The binder covers a largely helical surface near the C-terminus of regulatory protein RecX from Syntrophotalea carbinolica. Phenylalanines give this surface a hydrophobic character, and arginines, glutamates and small polar residues lie among them.

RecX sequence: MAPRTDAWSSALRLLSRREYSEAMLRERLQRKGFDSDQIEHALERCRSYNYVNDERFARIRARQLLASGRAVGPALMADLRHQRIGDSIARKAINDLEEEFSQAEILKDLCQRRFPDFDFQTADDRSRRRVFNYLRRRGFASAVLFQYFSEER

Starting nanobody (VHH) sequence: QVQLQESGGGLVQPGGSLRLSCAASGFAFSDYLMSWVRQAPGEGREWVSSINPGDGITYYADSVKGRFTIARDNVKNTLYLLMDSLKSDDTAVYYCARFDPRDGTLSWGQGTQVTVSS

Modelled complex:
């Protein structure tokens, strides 16, 4: 006979798949219908075992986004806020990674992977807008974009 | 209609100084990243310097860092490049540029010639 699912078992199942911020884990457990007392007991156990840690989550998440070029600058901060990370923890994680990750290098690698045939000088308006909308959503600074695209290659 | 007009170029000896200006009109100058780009004869364009709207943070190419200063006057809609310790390698046409990151639109002036020769 399978045991009845409780908040602790649900939390362990979620965490076995990926990292969560504490607030996001709480929200997921609330959506599953557990009451506040069940959820807070489960979260206290998660904290005691170090299964949830917002500083660790923020650093791992930020590194993944930077390495893949999915979010930089303001978009990276916005992602961490969406994960319910407090601003001070998010800023610290981002600042700790600044020396390791350059927007210019990330942009170069991303354009080589995603837009290998794009030529800024000869692109039509539709292609140029598509590329720049894509890059703006990822949070690249205007100066970084201009430096990369203004030089003839 | 976006208009950018560079001035202040000329012939100068190595070690000399020049001040370039770019008068801007036809757009909300204070809202845009403004930049200097240069092109030497027979070469491609080289980014020189940029200045952010708002916070005014400045950026410089390694080749000019410490020698050139970019500045903007948002009241006069004018961009400046103060060039000190000029070298023969700085000989180029210097262009003022407005970049719009929303669609990649790039507007140039007609350029001003800087020649560094003994």
């Amino acid at each position: 006979m399978a045991p009845r699912t409780d908040a602790w078992s649900s939390a362990l199942r979620l965490l076995s798949r990926r990292e969560y911020s504490e607030a996001m884990l709480r929200e997921r457990l609330q959506r599953k219908g557990f009451d506040s007392d069940q959820i807070e007991h489960a979260l206290e156990r998660c904290r005691s075992y170090n299964y949830v840690n917002d500083e660790r989550f923020a650093r791992i998440r930020a590194r993944q986004l930077l390495a893949s070029g999915r979010a930089v600058g303001p978009a990276l901060m916005a992602d961490l806020r969406h994960q319910r990370i407090g601003d001070s923890i998010a800023r610290k994680a981002i600042n700790d990674l600044e020396e390791e990750f350059s927007q210019a290098e990330i942009l170069k690698d991303l354009c080589q992977r995603r837009f290998p045939d794009f030529d800024f000088q000869t692109a039509d308006d539709r292609s140029r807008r598509r590329v720049f909308n894509y890059l703006r959503r990822r949070g690249f600074a205007s100066a970084v974009l201009f430096q990369y695209f203004s030089e003839e290659r | 209609q976006v208009q950018l007009q560079e001035s202040g170029g000329g012939l100068v000896q190595p070690g000399g100084s020049l001040r370039l200006s770019c008068a801007a009109s036809g757009f909300a100058f204070s809202d845009y990243l403004m930049s200097w780009v240069r092109q030497a004869p027979g070469e491609g364009r080289e980014w020189v310097s940029s200045i952010n709207p708002g916070d005014g943070i400045t950026y410089y190419a390694d080749s000019v860092k410490g020698r050139f200063t970019i500045a903007r006057d948002n009241v006069k809609n004018t961009l400046y490049l103060l060039m000190d310790s000029l070298k023969s390698d700085d000989t180029a046409v210097y262009y003022c540029a407005r970049f719009d990151p929303r669609d990649g639109t790039l507007s140039w002036g007609q350029g001003t010639q800087v020649t560094v020769s003994s």

Numbering is sequential, with no antibody scheme. The binder ends at residue 118, and the target residues on this surface run from Phe120 to Glu152. All structures and outcomes here are computed rather than measured, with each mutation's effect judged from a modelled interface. Each variant is built on and compared with the template, the best design so far.

Problem: Binder Ser35 in CDR1 touches target Phe146. In CDR3, Phe99 meets target Phe132, Leu145 and Phe146, while Leu106 meets Phe120 and Phe146. What does S35Y/F99W/L106W do?

Solution: It is expected to reduce affinity sharply, and the start remains the template. No reliable binding pose emerges. Enlarging three side chains around Phe146 probably overcrowds it, though no single mutation can be blamed.

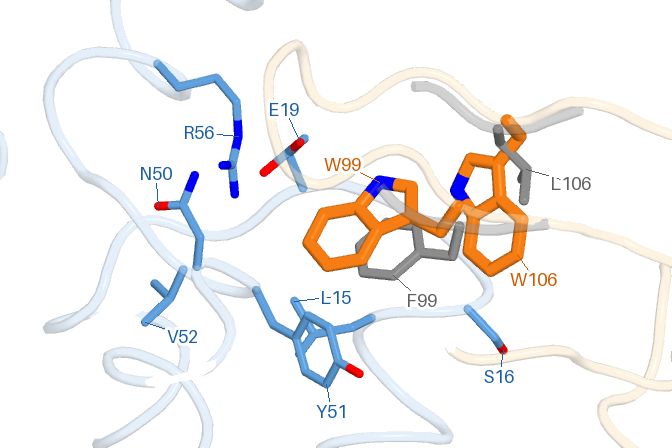
F99W and L106W, with the old binder overlaid on the new pose near target Leu15, Glu19, Tyr51 and Arg56 (old side chains gray, new ones orange, target blue). The close-ups each come from a single predicted structure, whose polar contacts are dashed; some don't hold up in repeat predictions, and the text doesn't count them.

Problem: Gly104 in CDR3 only grazes target Phe120, Arg128 and Phe132. How does G104M fare?

Solution: This variant is a poorer predicted binder and is dropped. Met104 lies against those residues and Phe149, but binder Phe99 loses Phe132, and framework Arg45 loses its salt bridge to target Glu152. The long side chain may gain its contacts at its neighbors' expense.

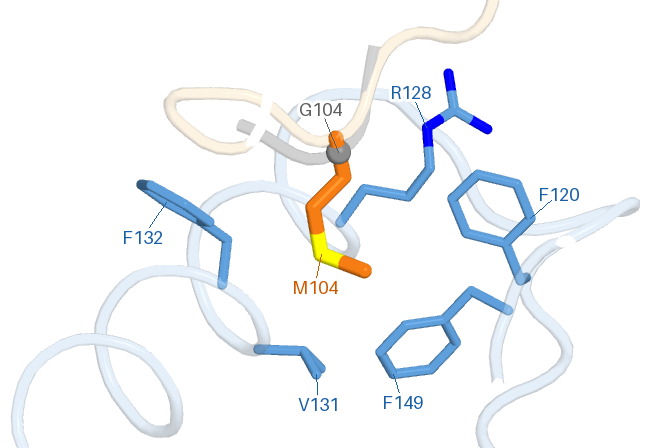
G104M beside target Phe120, Arg128, Phe132 and Phe149.

Problem: Asn52 in CDR2 brushes target Ala143, and Leu106 rests on Phe120 and Phe146. What follows from N52T/L106V?

Solution: The pair is expected to enhance affinity and enters the template. Thr52 has no lasting target contact, Val106 keeps both phenylalanines, and binder Phe99 gains Ser142. A compact, branched side chain may fit the rings better, but the two mutations' effects cannot be separated.

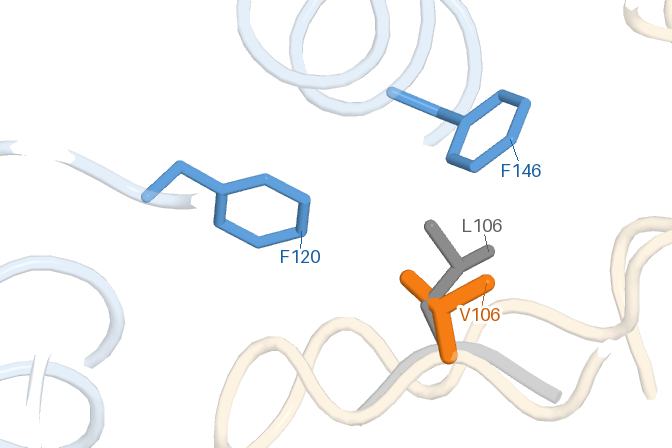
L106V with target Phe120 and Phe146.

Problem: Tyr59 in CDR2 leans on target Ala143, and Pro101 in CDR3 on Ser142. What happens when Y59R/P101E makes both charged?

Solution: Predicted affinity is about the same, so the template stays. Arg59 hydrogen-bonds to target Gln147 and Glu101 to Ser142. These gains may be cancelled as position 59 leaves Ala143 and binder Arg45 loses contacts with Glu152.

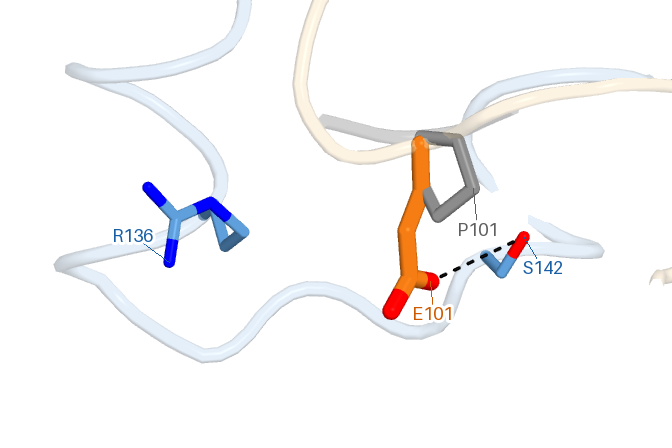
P101E near target Arg136 and Ser142.

Problem: Pro101 still sits against target Ser142. What does P101E do alone?

Solution: It gives a better predicted binder, which becomes the template. Glu101 touches target Arg136 as well as Ser142, and binder Arg45 forms a salt bridge with Glu152. An acid plausibly suits the positive charge of Arg136, and the comparison suggests that Y59R offset this benefit.

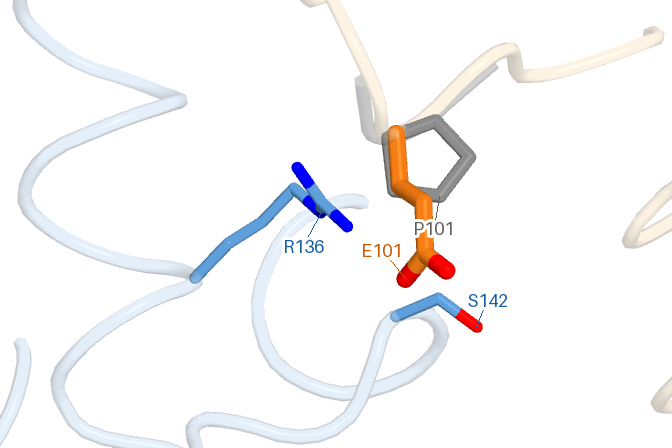
P101E with target Arg136 and Ser142.

Problem: Gly104 has only glancing contact with target Phe120, Arg128 and Phe132. What comes of G104V?

Solution: Expected affinity hardly moves, and glycine stays. Val104 nestles against those residues and Arg129, with a backbone hydrogen bond to Arg128. Binder Leu33 and Phe99 lose Ser142 and Ala97 loses Phe146, so contact seems to shift from one area to another.

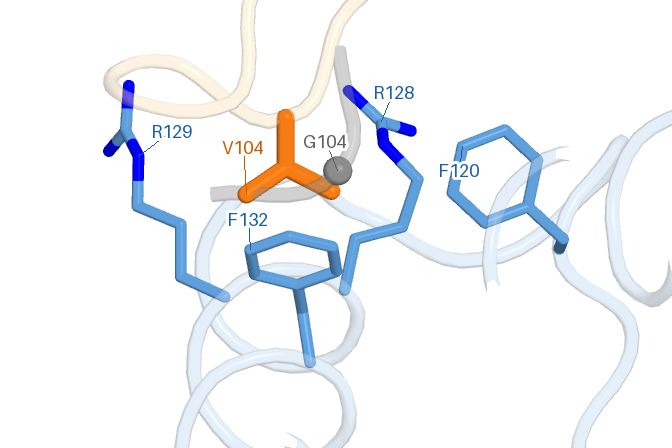
G104V among target Phe120, Arg128, Arg129 and Phe132.

Problem: Val106 contacts target Phe120 and Phe146. What is the effect of the extra carbon in V106I?

Solution: The variant is an equivalent predicted binder and is not adopted. Ile106 keeps both rings and reaches target Ser150, while binder Phe99 loses Ser142. Either branched side chain apparently serves this hydrophobic spot.

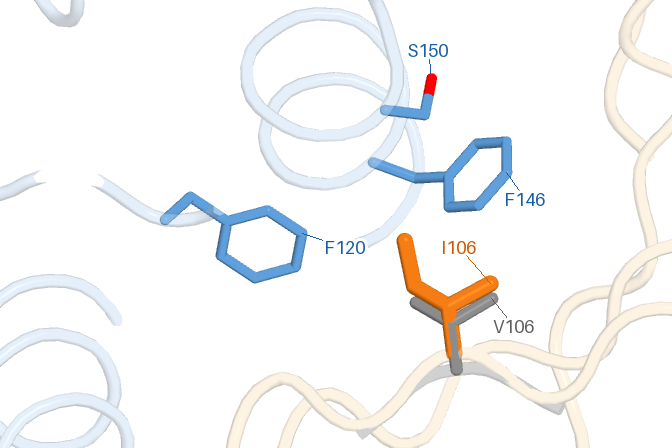
V106I beside target Phe120, Phe146 and Ser150.

Problem: Binder Ser35, Phe99 and Val106 all meet target Phe146. Phe99 also touches Phe132, Ser142 and Leu145, and Val106 touches Phe120. How does S35M/F99I/V106I compare?

Solution: It is a far poorer predicted binder, with no dependable pose, and is discarded. Since V106I alone is tolerated, suspicion falls on added bulk at 35, loss of the aromatic ring at 99, or both.

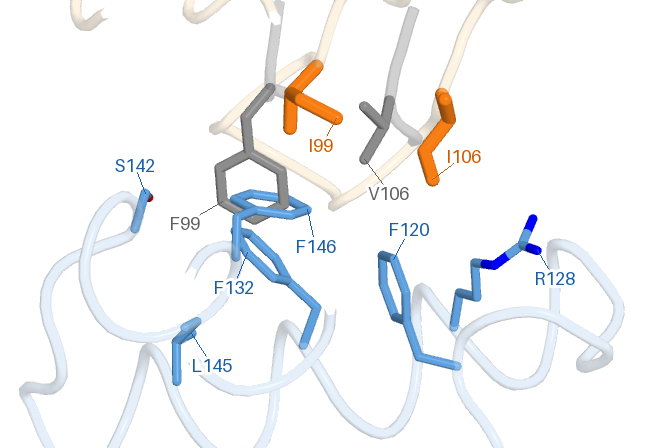
F99I and V106I with target Phe120, Phe132, Leu145 and Phe146.

Problem: In CDR3, Arg102 skims target Phe132, Asn133 and Arg136. Asp103 touches Arg129 and has a backbone hydrogen bond to Arg128, and Gly104 grazes Phe120, Arg128 and Phe132. What does R102E/D103E/G104V do?

Solution: Predicted affinity holds level, and the template stands. Glu102 makes a backbone hydrogen bond to Arg129, Glu103 forms a salt bridge with it, and Val104 fills out its contacts. The same Ser142 and Phe146 contacts are lost as with G104V alone, perhaps balancing the gains.

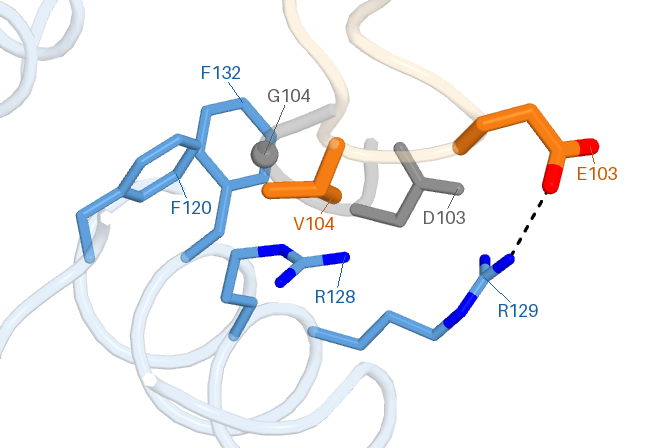
G104V and D103E near target Phe120, Arg128, Arg129 and Phe132.

Problem: Flexible Gly104 lies just within reach of target Phe120, Arg128 and Phe132. What if G104P stiffens the loop?

Solution: No real change in affinity is expected, so proline is not kept. Pro104 covers the same residues as valine, without the backbone hydrogen bond. Binder Leu33 and Phe99 again lose Ser142, suggesting a similar trade.

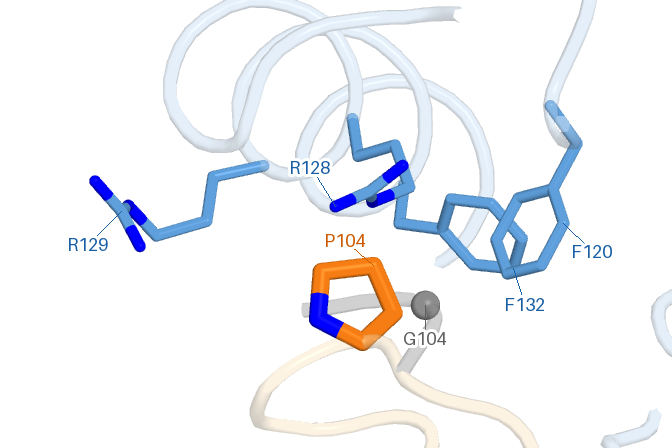
G104P among target Phe120, Arg128, Arg129 and Phe132.

Problem: Asp103 engages target Arg128 and Arg129, while Gly104 brushes Phe120, Arg128 and Phe132. How does the hydrophobic pair D103L/G104V fare?

Solution: It matches the template as a predicted binder and is set aside. Leu103 has a backbone hydrogen bond to Arg129, and Val104 meets its usual partners. The negative charge at 103 appears dispensable.

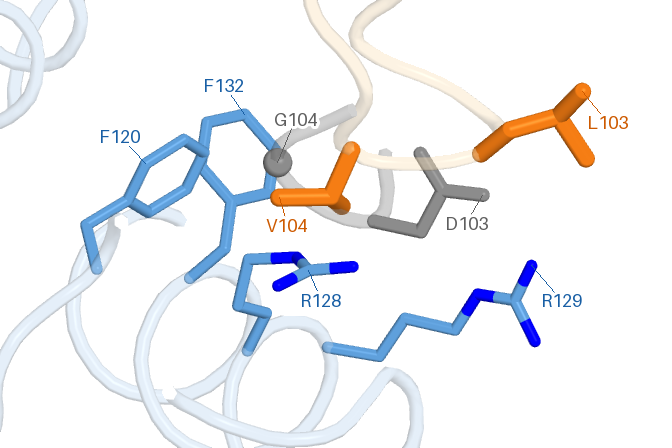
G104V and D103L with target Phe120, Arg128, Arg129 and Phe132.

Problem: Asp103 lies along target Arg129, with a backbone hydrogen bond to Arg128. What does the much bulkier D103W do?

Solution: Modelled affinity is essentially unchanged, as is the template. Trp103 rests against Arg129, and binder Gly104 takes over the bond to Arg128. This position seems to have room to spare.

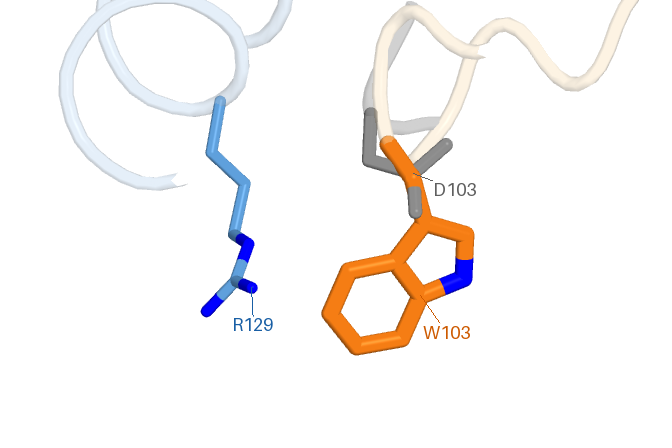
D103W beside target Arg129.

Problem: Leu33 in CDR1 contacts target Ser142, Ala143 and Phe146. Binder Ser35 shares Phe146, and Tyr59 shares Ala143. What results from L33W/S35E/Y59L?

Solution: These mutations are expected to reduce affinity greatly, and none is kept. The pose is too uncertain to read contacts from. A bulky ring at 33 or a charge beside Phe146 could be responsible, and Y59L may contribute.

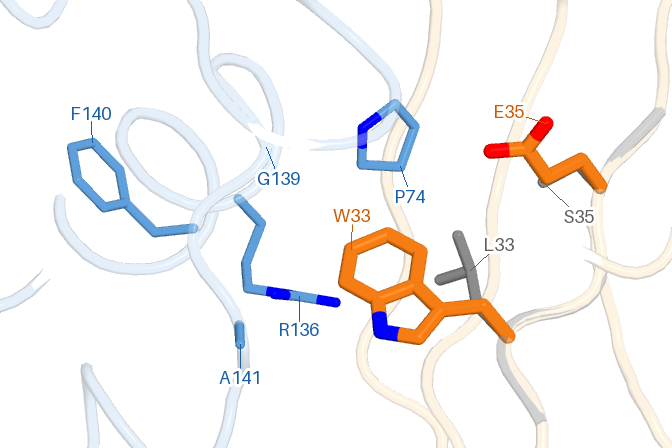
L33W and S35E, with the old binder overlaid on the new pose near target Pro74, Arg136 and Phe140.

Problem: Binder Thr52 has no stable partner, Gly104 grazes target Phe120, Arg128 and Phe132, and Val106 meets Phe120 and Phe146. What does T52N/G104V/V106I do?

Solution: The combination is expected to enhance affinity and becomes the template. Val104 lies against Phe120, Arg128, Arg129 and Phe132, with a backbone hydrogen bond to Arg128. Ile106 adds target Phe149 and Ser150, and Phe99 gains Phe149 while leaving Ser142 and Leu145. G104V and V106I are each neutral alone, so they may cooperate across the aromatic patch. The restored Asn52 has no lasting contact, but an indirect contribution cannot be excluded.

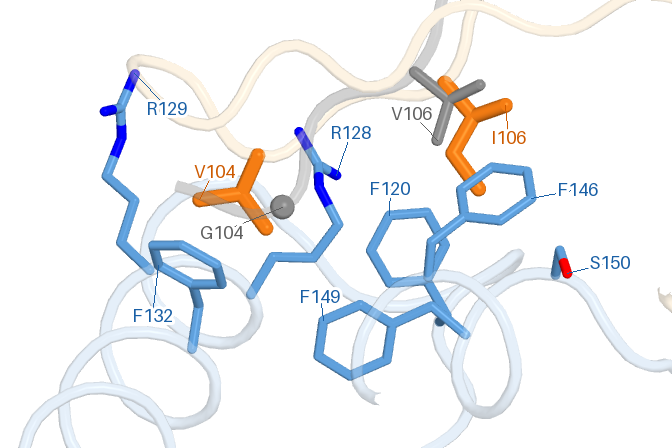
G104V and V106I with target Phe120, Arg128, Phe132, Phe146, Phe149 and Ser150.

Problem: Pro53 in CDR2 has no consistent target contact, and Asp103 now only brushes Arg128 and Arg129. How does P53G/D103E compare?

Solution: It is neither a better nor a poorer predicted binder, and the template stays. Glu103 forms a salt bridge with Arg129, while Gly53 finds no steady partner. The new charge pair may be worth little, or a looser CDR2 may offset it.

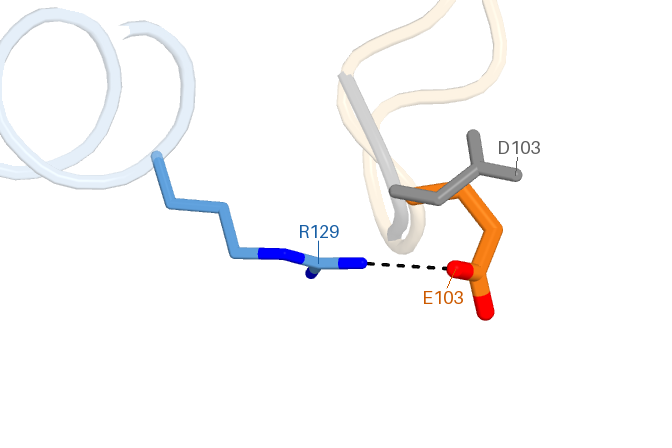
D103E near target Arg129.

Problem: With Asp103 still lightly touching target Arg128 and Arg129, what does D103E do alone?

Solution: Expected affinity again stays level, and aspartate remains. The Arg129 salt bridge forms, but binder Ile106 loses Phe149 and Trp108 loses Ser150. Surface salt bridges compete with water, which may explain the lack of benefit.

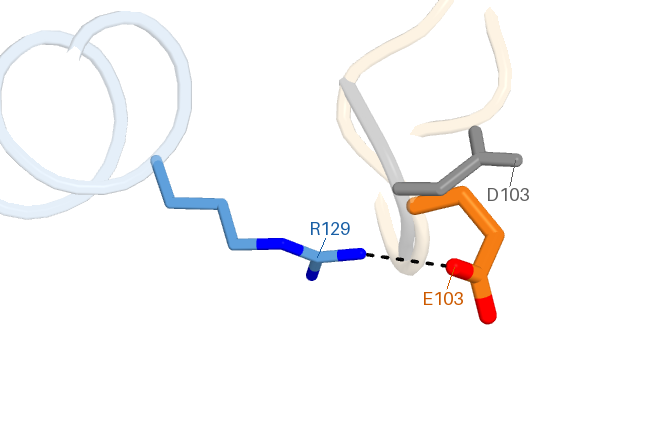
D103E with target Arg129.

Problem: Thr105 in CDR3 makes faint contact with target Phe120 and Arg128. What follows from T105Q?

Solution: The variant is a comparable predicted binder and is not carried forward. Gln105 only skims those residues and target Asp125. Binder Asp103 gains a salt bridge to Arg129 as Val104 loses its bond to Arg128, probably an even exchange.

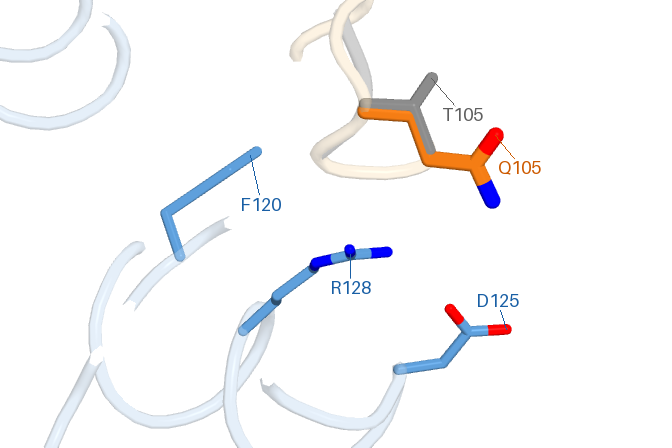
T105Q beside target Phe120, Asp125 and Arg128.

The best design overall is the template formed by T52N/G104V/V106I. It differs from the start by P101E/G104V/L106I and is a far better predicted binder, with a confidently modelled interface.

Final sequence: QVQLQESGGGLVQPGGSLRLSCAASGFAFSDYLMSWVRQAPGEGREWVSSINPGDGITYYADSVKGRFTIARDNVKNTLYLLMDSLKSDDTAVYYCARFDERDVTISWGQGTQVTVSS

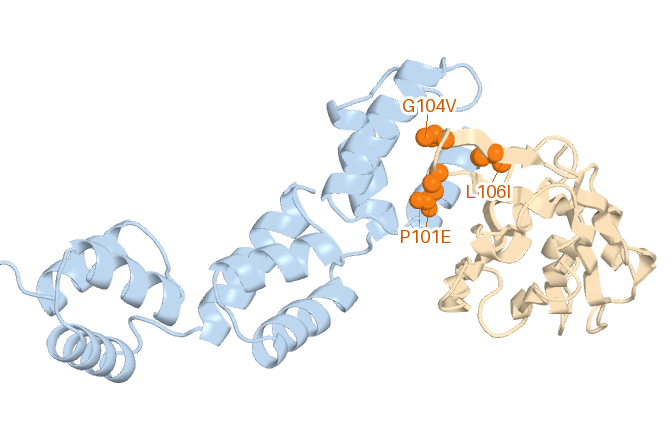
The final complex, with RecX pale blue, the binder pale orange and side chains that differ from the start as orange spheres.

The predictions favor a close, uncharged fit around target Phe146, supplied by binder Leu33, Ser35, Val37, Trp47, Ala97, Phe99 and Ile106, with Tyr59 on nearby Ala143. In CDR3 they favor keeping aromatic Phe99 and pairing the branched hydrophobic residues Val104 and Ile106, which together also cover target Phe120, Phe132 and Phe149. Glutamate at 101, facing target Arg136 and Ser142, is the one mutation predicted to help by itself. Framework Gln39 and Arg45 provide polar partners for target Glu152.

Binder position 103 accepts acidic, aliphatic and aromatic side chains, and extra contacts there bring no predicted gain. The predictions argue against a long methionine at 104 and an arginine at 59. Above all, they disfavor remodelling several residues around Phe146 at once: every variant that loses a reliable pose enlarges Ser35 and also replaces Leu33 or Phe99.